Mutations in a nanobody directed at a KTSC domain-containing protein

Target, a KTSC domain-containing protein from Bacteroidota: MKNLLFILLFPLLSCQGQDCSKLPATFQSYDQAVELVRSSEFKIDETVNTSKSSWIRGAEYYSCDGITGFFILTTDKQDYIYRDMPVEIWDGFKNADSFGSYYNSHIKGKWLMEL

Starting nanobody, numbered sequentially rather than by an antibody scheme: QVQLVESGGGLVQAGGSLRLSCAASGRTSLPRYIGWFRQAPGKEREIVGAIKWYTGKTYYADSVRGRVTISRDYAQNTVYLQMNSLKPEDTAVYYCAALLYTLGVSISDPSNYDYWGQGTQVTVSS

The two are predicted to dock like this:
């Protein structure tokens, strides 16, 4: 008696985000980098409330491996994107009393994305 | 600031379907989530579900799982709530809301949402 193999195709969930492992190694522009990073699925995907800051309007962190990741800093003028930023630096930032002071002391001048 | 406008509410018989729309407008930082909430008379506002704006991933409350679908039209800045197999207990005002920050917050807690629509009434008769 042969077993009837039943292949049930469950409805496919609409998955519009790409896995972060499919991000390109280099980006064509900073705008493209921000767009692709924001629309990809990451192991860590965190956005903090920056309302207490006098100049930081947004702060986002995305890590594919949980070790390093992209940091997106939003100001009144533009987004800035950083790459290969250690998760420990993000942990310090998100828990800082002052986001601006922490940025100046630990992030400024490091990891800024180069095209 | 974000303005959210719900539409598509109305009267429907039990077992019927409705599709609600949430149109977003205004100059704003983009939300992380758009959530659908409902509030029946005398009850607290409760989550129906949410969609992660940039990726399209969805979350549904257990009470509606399998009967609702949330989708988005990224180009039109619109989120939809498709409701099927409606029951009288689904009667409520339905709201869409925008969540701007994810750290330290629950997507199911209405107090964490920064912007709200005015709501649309859904009434399900037996």
């Amino acid at each position: 008696m042969k077993n009837l193999l039943f292949i049930l195709l469950f409805p496919l969930l609409s998955c519009q985000g790409q896995d972060c492992s499919k991000l390109p190694a280099t980006f064509q522009s900073y705008d493209q980098a921000v767009e692709l990073v924001r629309s990809s699925e990451f192991k860590i995907d965190e956005t903090v409330n920056t309302s207490k800051s006098s100049w930081i309007r947004g702060a986002e962190y995305y890590s594919c491996d949980g070790i390093t990741g992209f940091f997106i800093l939003t100001t009144d003028k533009q987004d800035y994107i950083y790459r290969d930023m250690p998760v420990e630096i993000w942990d310090g930032f998100k828990n800082a009393d002052s986001f601006g002071s922490y940025y100046n002391s630990h992030i400024k001048g490091k990891w800024l994305m180069e095209l | 600031q974000v303005q959210l406008v719900e539409s598509g509410g109305g009267l429907v018989q039990a077992g019927g379907s409705l599709r609600l729309s949430c149109a977003a407008s205004g100059r704003t930082s983009l939300p992380r989530y758009i959530g659908w909430f409902r509030q029946a008379p005398g009850k607290e506002r409760e989550i129906v579900g949410a969609i992660k704006w940039y990726t399209g991933k969805t979350y549904y409350a257990d009470s509606v799982r399998g009967r609702v679908t949330i989708s988005r039209d990224y180009a039109q800045n619109t989120v939809y709530l498709q409701m099927n197999s409606l029951k009288p207990e689904d009667t409520a005002v339905y709201y869409c809301a925008a969540l701007l920050y994810t750290l330290g917050v629950s997507i199911s807690d209405p107090s964490n949402y920064d912007y709200w629509g005015q709501g649309t009434q859904v009434t399900v008769s037996s």

All structures and binding outcomes described here were computed predictions, not measurements.

Round 1. The starting nanobody, as the first incumbent, received leucine in place of Tyr54 in CDR2 and serine in place of Leu103 in CDR3. Tyr54 had rested against target Arg38, while Leu103 had touched target Glu46, Val48 and Lys94 and shared a backbone hydrogen bond with Thr47. Of the two designs, the better predicted binder was the incumbent. The variant could not be placed reliably on the target, so its contacts were unknown. Both mutations removed packing surface, a plausible cost that could not be assigned to either alone.

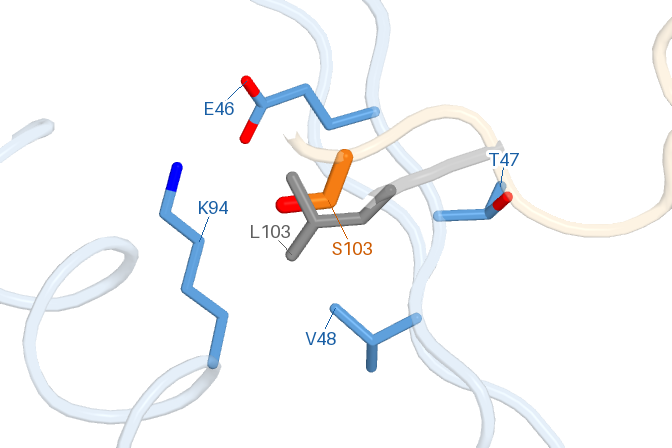
Serine in place of binder Leu103, near target Glu46, Thr47, Val48 and Lys94, with the old side chain gray, the new one orange and target residues blue. Here and below, any dashes link polar atoms that lie close in one sampled model; the text goes by what most predictions agree on, which may be fewer bonds.

Round 2. Lysine was put in place of Arg32 in CDR1, and phenylalanine in place of Gly56 in CDR2. Arg32 had formed salt bridges with target Asp45 and Glu60 and hydrogen bonds with Thr47 and Tyr62, close to the like charge of Arg38; Gly56 had only grazed target Ser14. The pair likely made the nanobody a tighter binder in the prediction, and the variant became the incumbent. Lys32 kept the Glu60 bridge and both hydrogen bonds but gave up Asp45, while Phe56 lay against target Cys15. The added nonpolar contact or the more compact cation may have helped, but their effects were not separated.

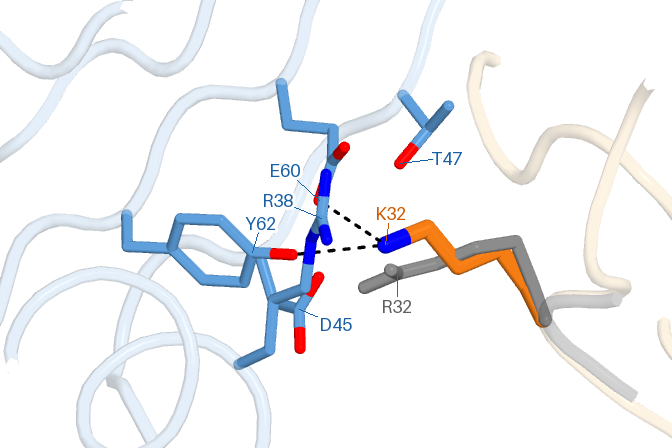
Lysine in place of binder Arg32, with target Arg38, Asp45, Thr47, Glu60 and Tyr62.

Round 3. CDR3 received threonine in place of Ser106 and tyrosine in place of Asn112, neither of which had made lasting contact with the target. The variant was expected to bind more tightly than the incumbent, and both mutations were carried forward. The new residues also lacked steady target contacts, and binder Lys32 lost its hydrogen bond to target Thr47. The contacts did not explain the gain.

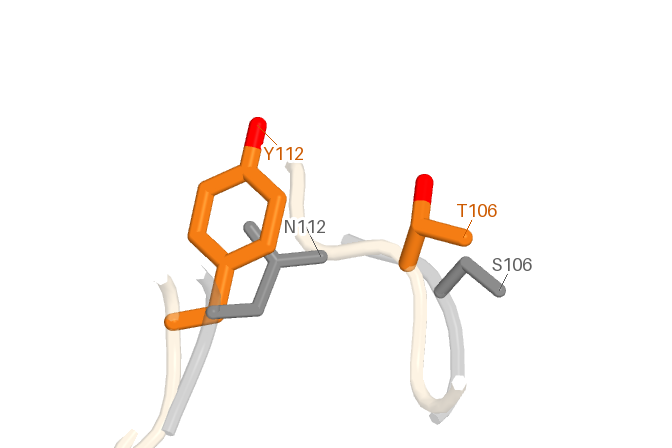
Threonine in place of binder Ser106 and tyrosine in place of Asn112, with no target residue near enough to draw.

Round 4. Isoleucine was tried in place of Leu100, a CDR3 residue that had only brushed target Thr47. Once this mutation was made, the modelled nanobody gripped the target far more loosely than the incumbent did, so leucine stayed. Ile100 made the same marginal contact, which left the loss unexplained. One possibility was that branching next to the backbone disturbed the shape of the loop.

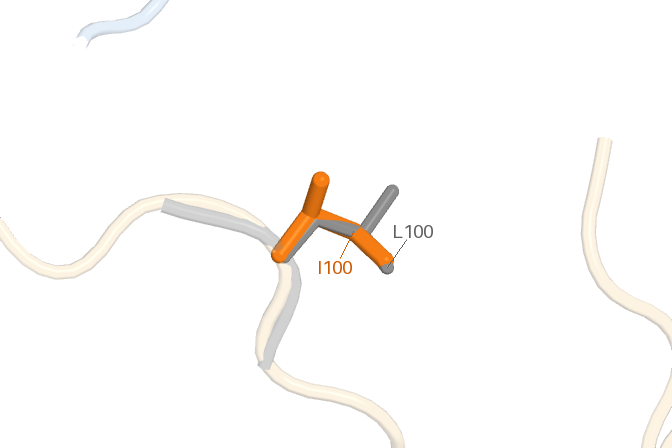
Isoleucine in place of binder Leu100, with no target residue near enough to draw.

Round 5. Arginine was introduced in place of Tyr101 in CDR3, which had lain against target Val48 and Asn49. Predicted binding after this mutation was, tentatively, much reduced, and the incumbent stood. No dependable bound arrangement emerged. A flexible, charged side chain was probably a poor substitute for a broad ring beside the nonpolar Val48.

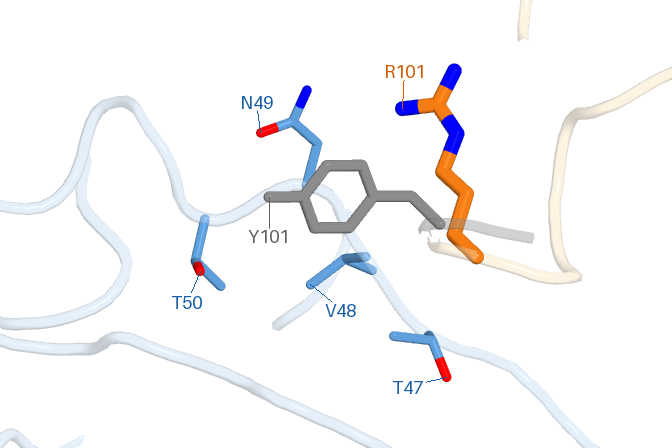
Arginine in place of binder Tyr101, laid onto the earlier design's pose, with target Thr47, Val48, Asn49 and Thr50.

Round 6. Asparagine was put in place of Tyr101, again removing the ring that met target Val48 and Asn49. According to the prediction, this made the nanobody far worse than the incumbent at holding the target, and the mutation was dropped. The variant's position on the target was uncertain. Since asparagine is neutral, the loss of aromatic packing offered a better common explanation for this round and the previous one than charge did.

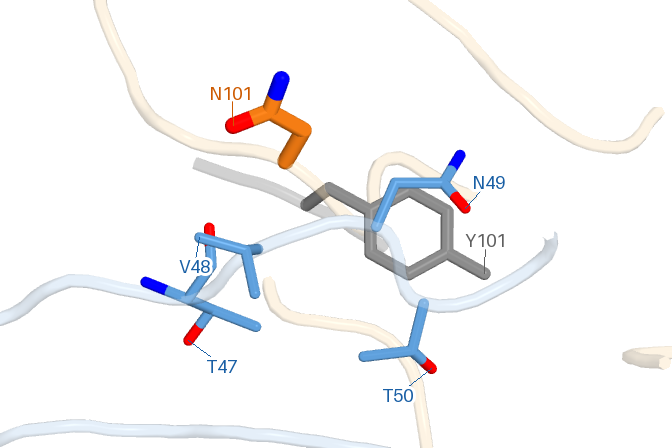
Asparagine in place of binder Tyr101, with target Thr47, Val48, Asn49 and Thr50.

Round 7. Glutamine in place of Phe56 in CDR2 was combined with serine in place of Leu103 in CDR3. Phe56 had touched target Cys15, and Leu103 target Glu46, Val48 and Lys94. Between variant and incumbent, the better predicted binder by far was the incumbent. No trustworthy contacts could be read for the variant. Two hydrophobic side chains had become polar, which may have weakened packing at either site or both.

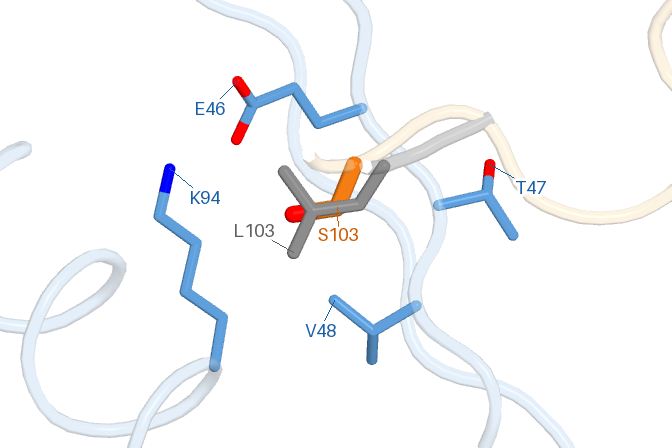
Serine in place of binder Leu103, with target Glu46, Thr47, Val48 and Lys94.

Round 8. CDR2 received leucine in place of Phe56, the partner of target Cys15, and proline in place of Lys57, which had lightly touched target Glu41. The mutations were predicted to make the nanobody a much looser binder than the incumbent, and neither was kept. The modelled complex was too uncertain to interpret. Proline restricts the backbone and lacks an amide hydrogen, so it may have distorted the loop, although loss of the neighbouring ring could also have mattered.

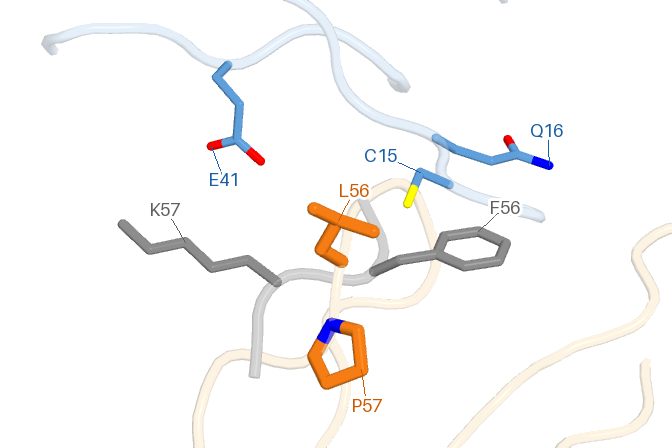
Leucine in place of binder Phe56 and proline in place of Lys57, with target Cys15, Gln16 and Glu41.

Round 9. Leucine in place of Phe56 was next paired with serine in place of Leu103, altering the CDR2 contact with target Cys15 and the CDR3 contact with target Glu46, Val48 and Lys94. The variant was expected to bind far less tightly than the incumbent and was set aside. It had no well-defined placement. All three variants carrying Ser103 had now lost, suggesting a need for nonpolar bulk there, though each had carried a second mutation.

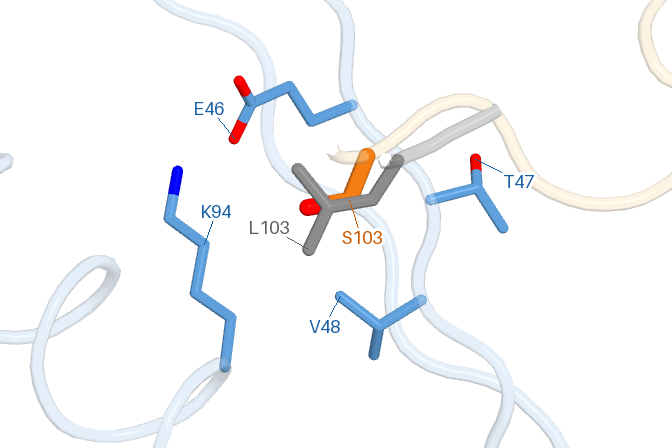
Serine in place of binder Leu103, beside target Glu46, Thr47, Val48 and Lys94.

Round 10. Arginine went in place of Lys52 in CDR2, and serine in place of Tyr101 in CDR3. Lys52 had formed salt bridges with target Glu41 and Asp45, and Tyr101 had leaned on target Val48 and Asn49. With both mutations made, the computed grip was looser than that of the incumbent, which was retained. Arg52 bridged only to Asp45, and Ser101 hydrogen-bonded to the backbone of target Thr47. Binder Lys32 regained its bond to Thr47 and was no longer close to target Arg38, but binder Thr55 lost its hold on Glu41. The new hydrogen bonds apparently did not repay the loss of the ring and the Glu41 contacts.

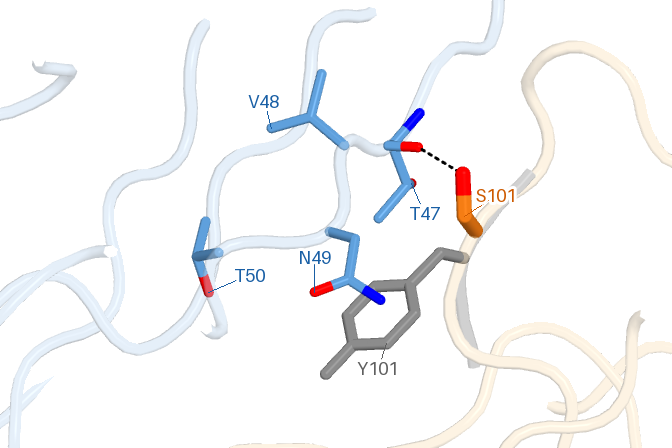
Serine in place of binder Tyr101, with target Thr47, Val48, Asn49 and Thr50.

Round 11. The nanobody received aspartate in place of Tyr54, which had rested on target Arg38, and threonine in place of Tyr101, which had met target Val48 and Asn49. Predicted binding afterwards was tentatively judged far weaker, and the incumbent remained. No reliable complex was obtained, so nothing showed that Asp54 paired with Arg38. Exchanging two large rings for short polar groups probably removed too much contact surface.

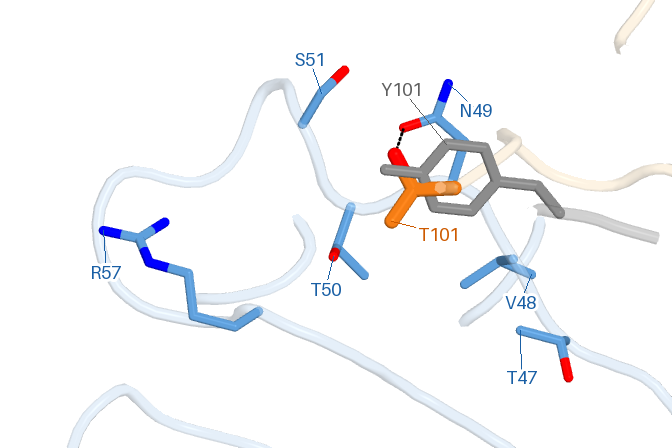
Threonine in place of binder Tyr101, with target Thr47, Val48, Asn49, Thr50, Ser51 and Arg57.

Round 12. Valine was tried in place of Leu103, the CDR3 residue that had touched target Glu46, Val48 and Lys94 and bonded to the Thr47 backbone. According to the prediction, this made the nanobody better at holding the target, and the variant became the incumbent. Val103 preserved all those contacts and also packed against Thr47 as the nanobody shifted position. Valine is nonpolar, unlike serine, and favors an extended backbone, so it may have fitted more closely along this target strand.

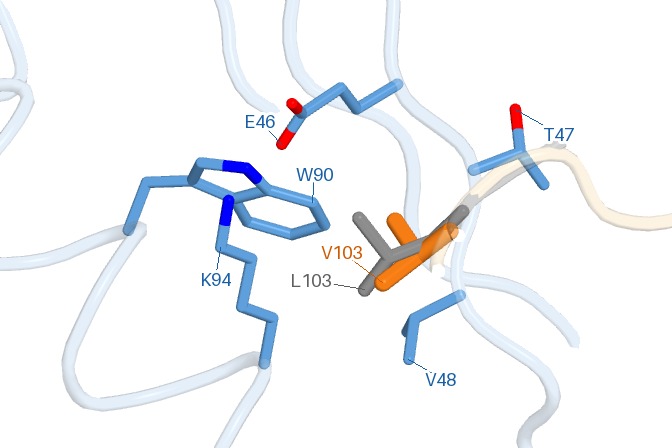
Valine in place of binder Leu103, with target Glu46, Thr47, Val48, Trp90 and Lys94.

Round 13. Isoleucine was put in place of Pro31, a CDR1 residue with no persistent target contact. Of the incumbent and the variant, the better predicted binder was the variant, which took over. Ile31 made no persistent contact either, but the nanobody moved on the target. Binder Arg27 gained a hydrogen bond to the backbone of target Thr75 and settled against Arg57 despite their like charges, while binder Val103 left target Lys94. The benefit was probably indirect, with removal of the proline allowing CDR1 to rearrange.

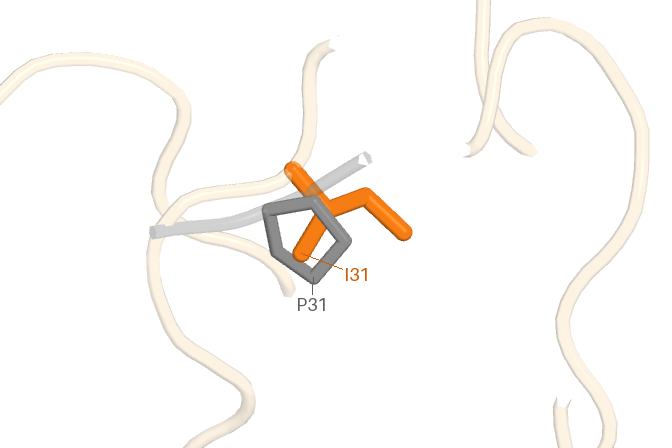
Isoleucine in place of binder Pro31, with no target residue near enough to draw.

Round 14. CDR2 received glutamate in place of Tyr54, which had lain on target Arg38, and threonine in place of Phe56, which by then rested on target Gln16. In the prediction, the pair likely made a much looser binder than the incumbent, and it was discarded. Glu54 still touched Arg38 but formed no salt bridge, and Thr56 had no stable partner. Binder Arg27 also lost its contact with target Arg57 and a salt bridge with Asp76. A complementary charge seemingly could not make up for the missing aromatic surfaces.

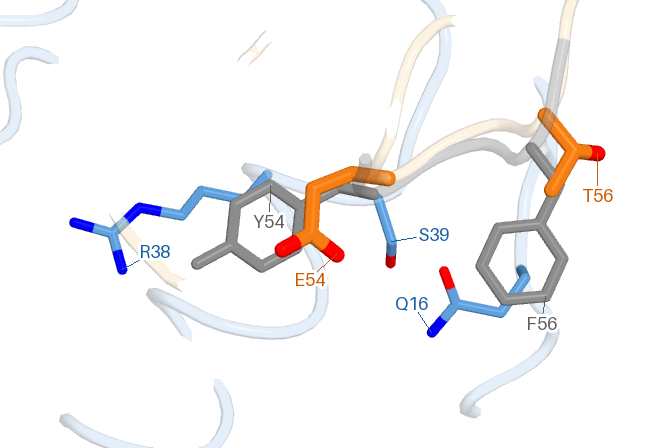
Glutamate in place of binder Tyr54 and threonine in place of Phe56, with target Gln16, Arg38 and Ser39.

Round 15. Arginine was introduced in place of Thr55 in CDR2, which had fitted against target Gly17 and Ser39. The variant was expected to bind less tightly than the incumbent, so threonine stayed. Arg55 formed a salt bridge with target Glu41, but the threonine's contacts disappeared and binder Phe56 parted from target Gln16. The new ion pair was apparently worth less than the close packing it displaced.

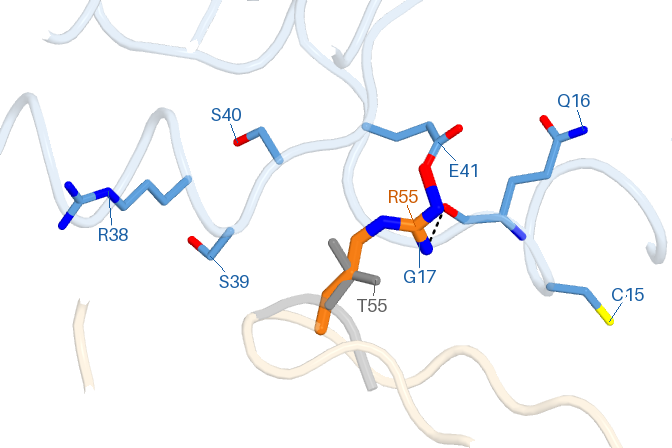
Arginine in place of binder Thr55, with target residues including Gln16, Gly17, Ser39 and Glu41.

Round 16. Threonine in place of Ser29 in CDR1 accompanied arginine in place of Thr102 in CDR3. Ser29 had scarcely reached target Arg38, whereas Thr102 had hydrogen-bonded to the backbone of target Thr47 through both its main chain and its side chain. Once these mutations were made, the modelled grip was far looser, and the incumbent was kept. The variant found no convincing position on the target. Loss of the Thr102 hydroxyl and crowding by arginine were plausible causes, although neither mutation was tested alone.

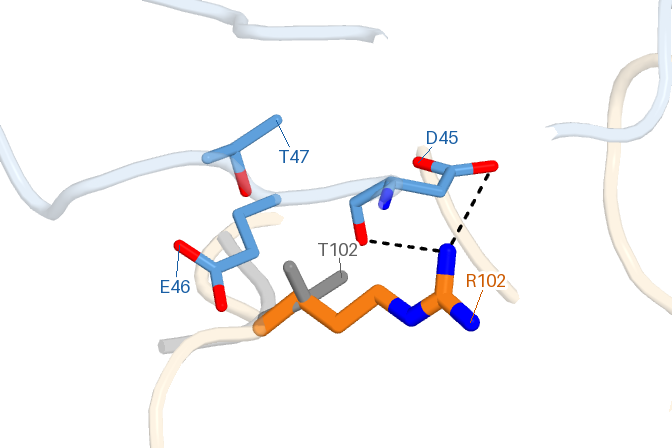
Arginine in place of binder Thr102, with target Asp45, Glu46 and Thr47.

The best design overall was the incumbent from round 13, which carried Ile31, Lys32, Phe56, Val103, Thr106 and Tyr112. It was predicted to bind far better than the starting nanobody, and its interface was modelled with confidence.

Final sequence: QVQLVESGGGLVQAGGSLRLSCAASGRTSLIKYIGWFRQAPGKEREIVGAIKWYTFKTYYADSVRGRVTISRDYAQNTVYLQMNSLKPEDTAVYYCAALLYTVGVTISDPSYYDYWGQGTQVTVSS

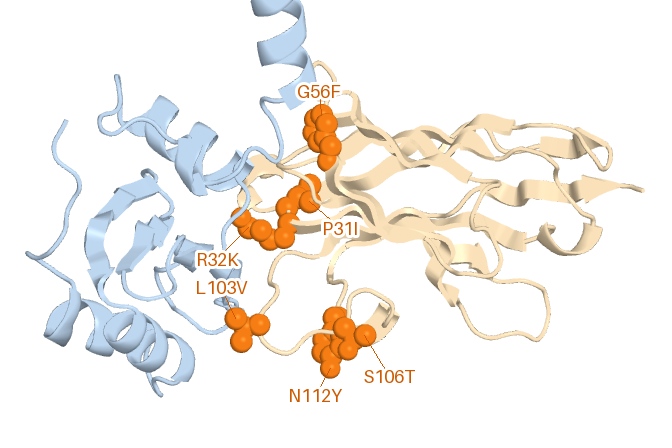
The whole final complex, with the target pale blue, the binder pale orange and the side chains that differ from the start as orange spheres.

The predictions favored a binder that laid CDR3 along the target's Glu46 to Asn49, with backbone hydrogen bonds to Thr47. The preferred binder residues there were leucine at 100, an aromatic tyrosine at 101, a hydrogen-bonding threonine at 102 and a compact, nonpolar valine at 103. In CDR2 they favored a small threonine at 55 between aromatic residues at 54 and 56, although the evidence for those rings came only from paired mutations. Positive binder residues at 27, 32 and 52 met target Asp76, Glu60 and Asp45, respectively. Isoleucine at 31 and the Thr106 and Tyr112 pair were favored without steady contacts of their own.

The predictions disfavored isoleucine at 100, arginine at 55 and every replacement tried for Tyr101. With less certainty about the individual mutations, they also argued against serine at 103, proline at 57 and arginine at 102. In general, they favored keeping aromatic and nonpolar packing against this target over trading it for new charged or polar groups.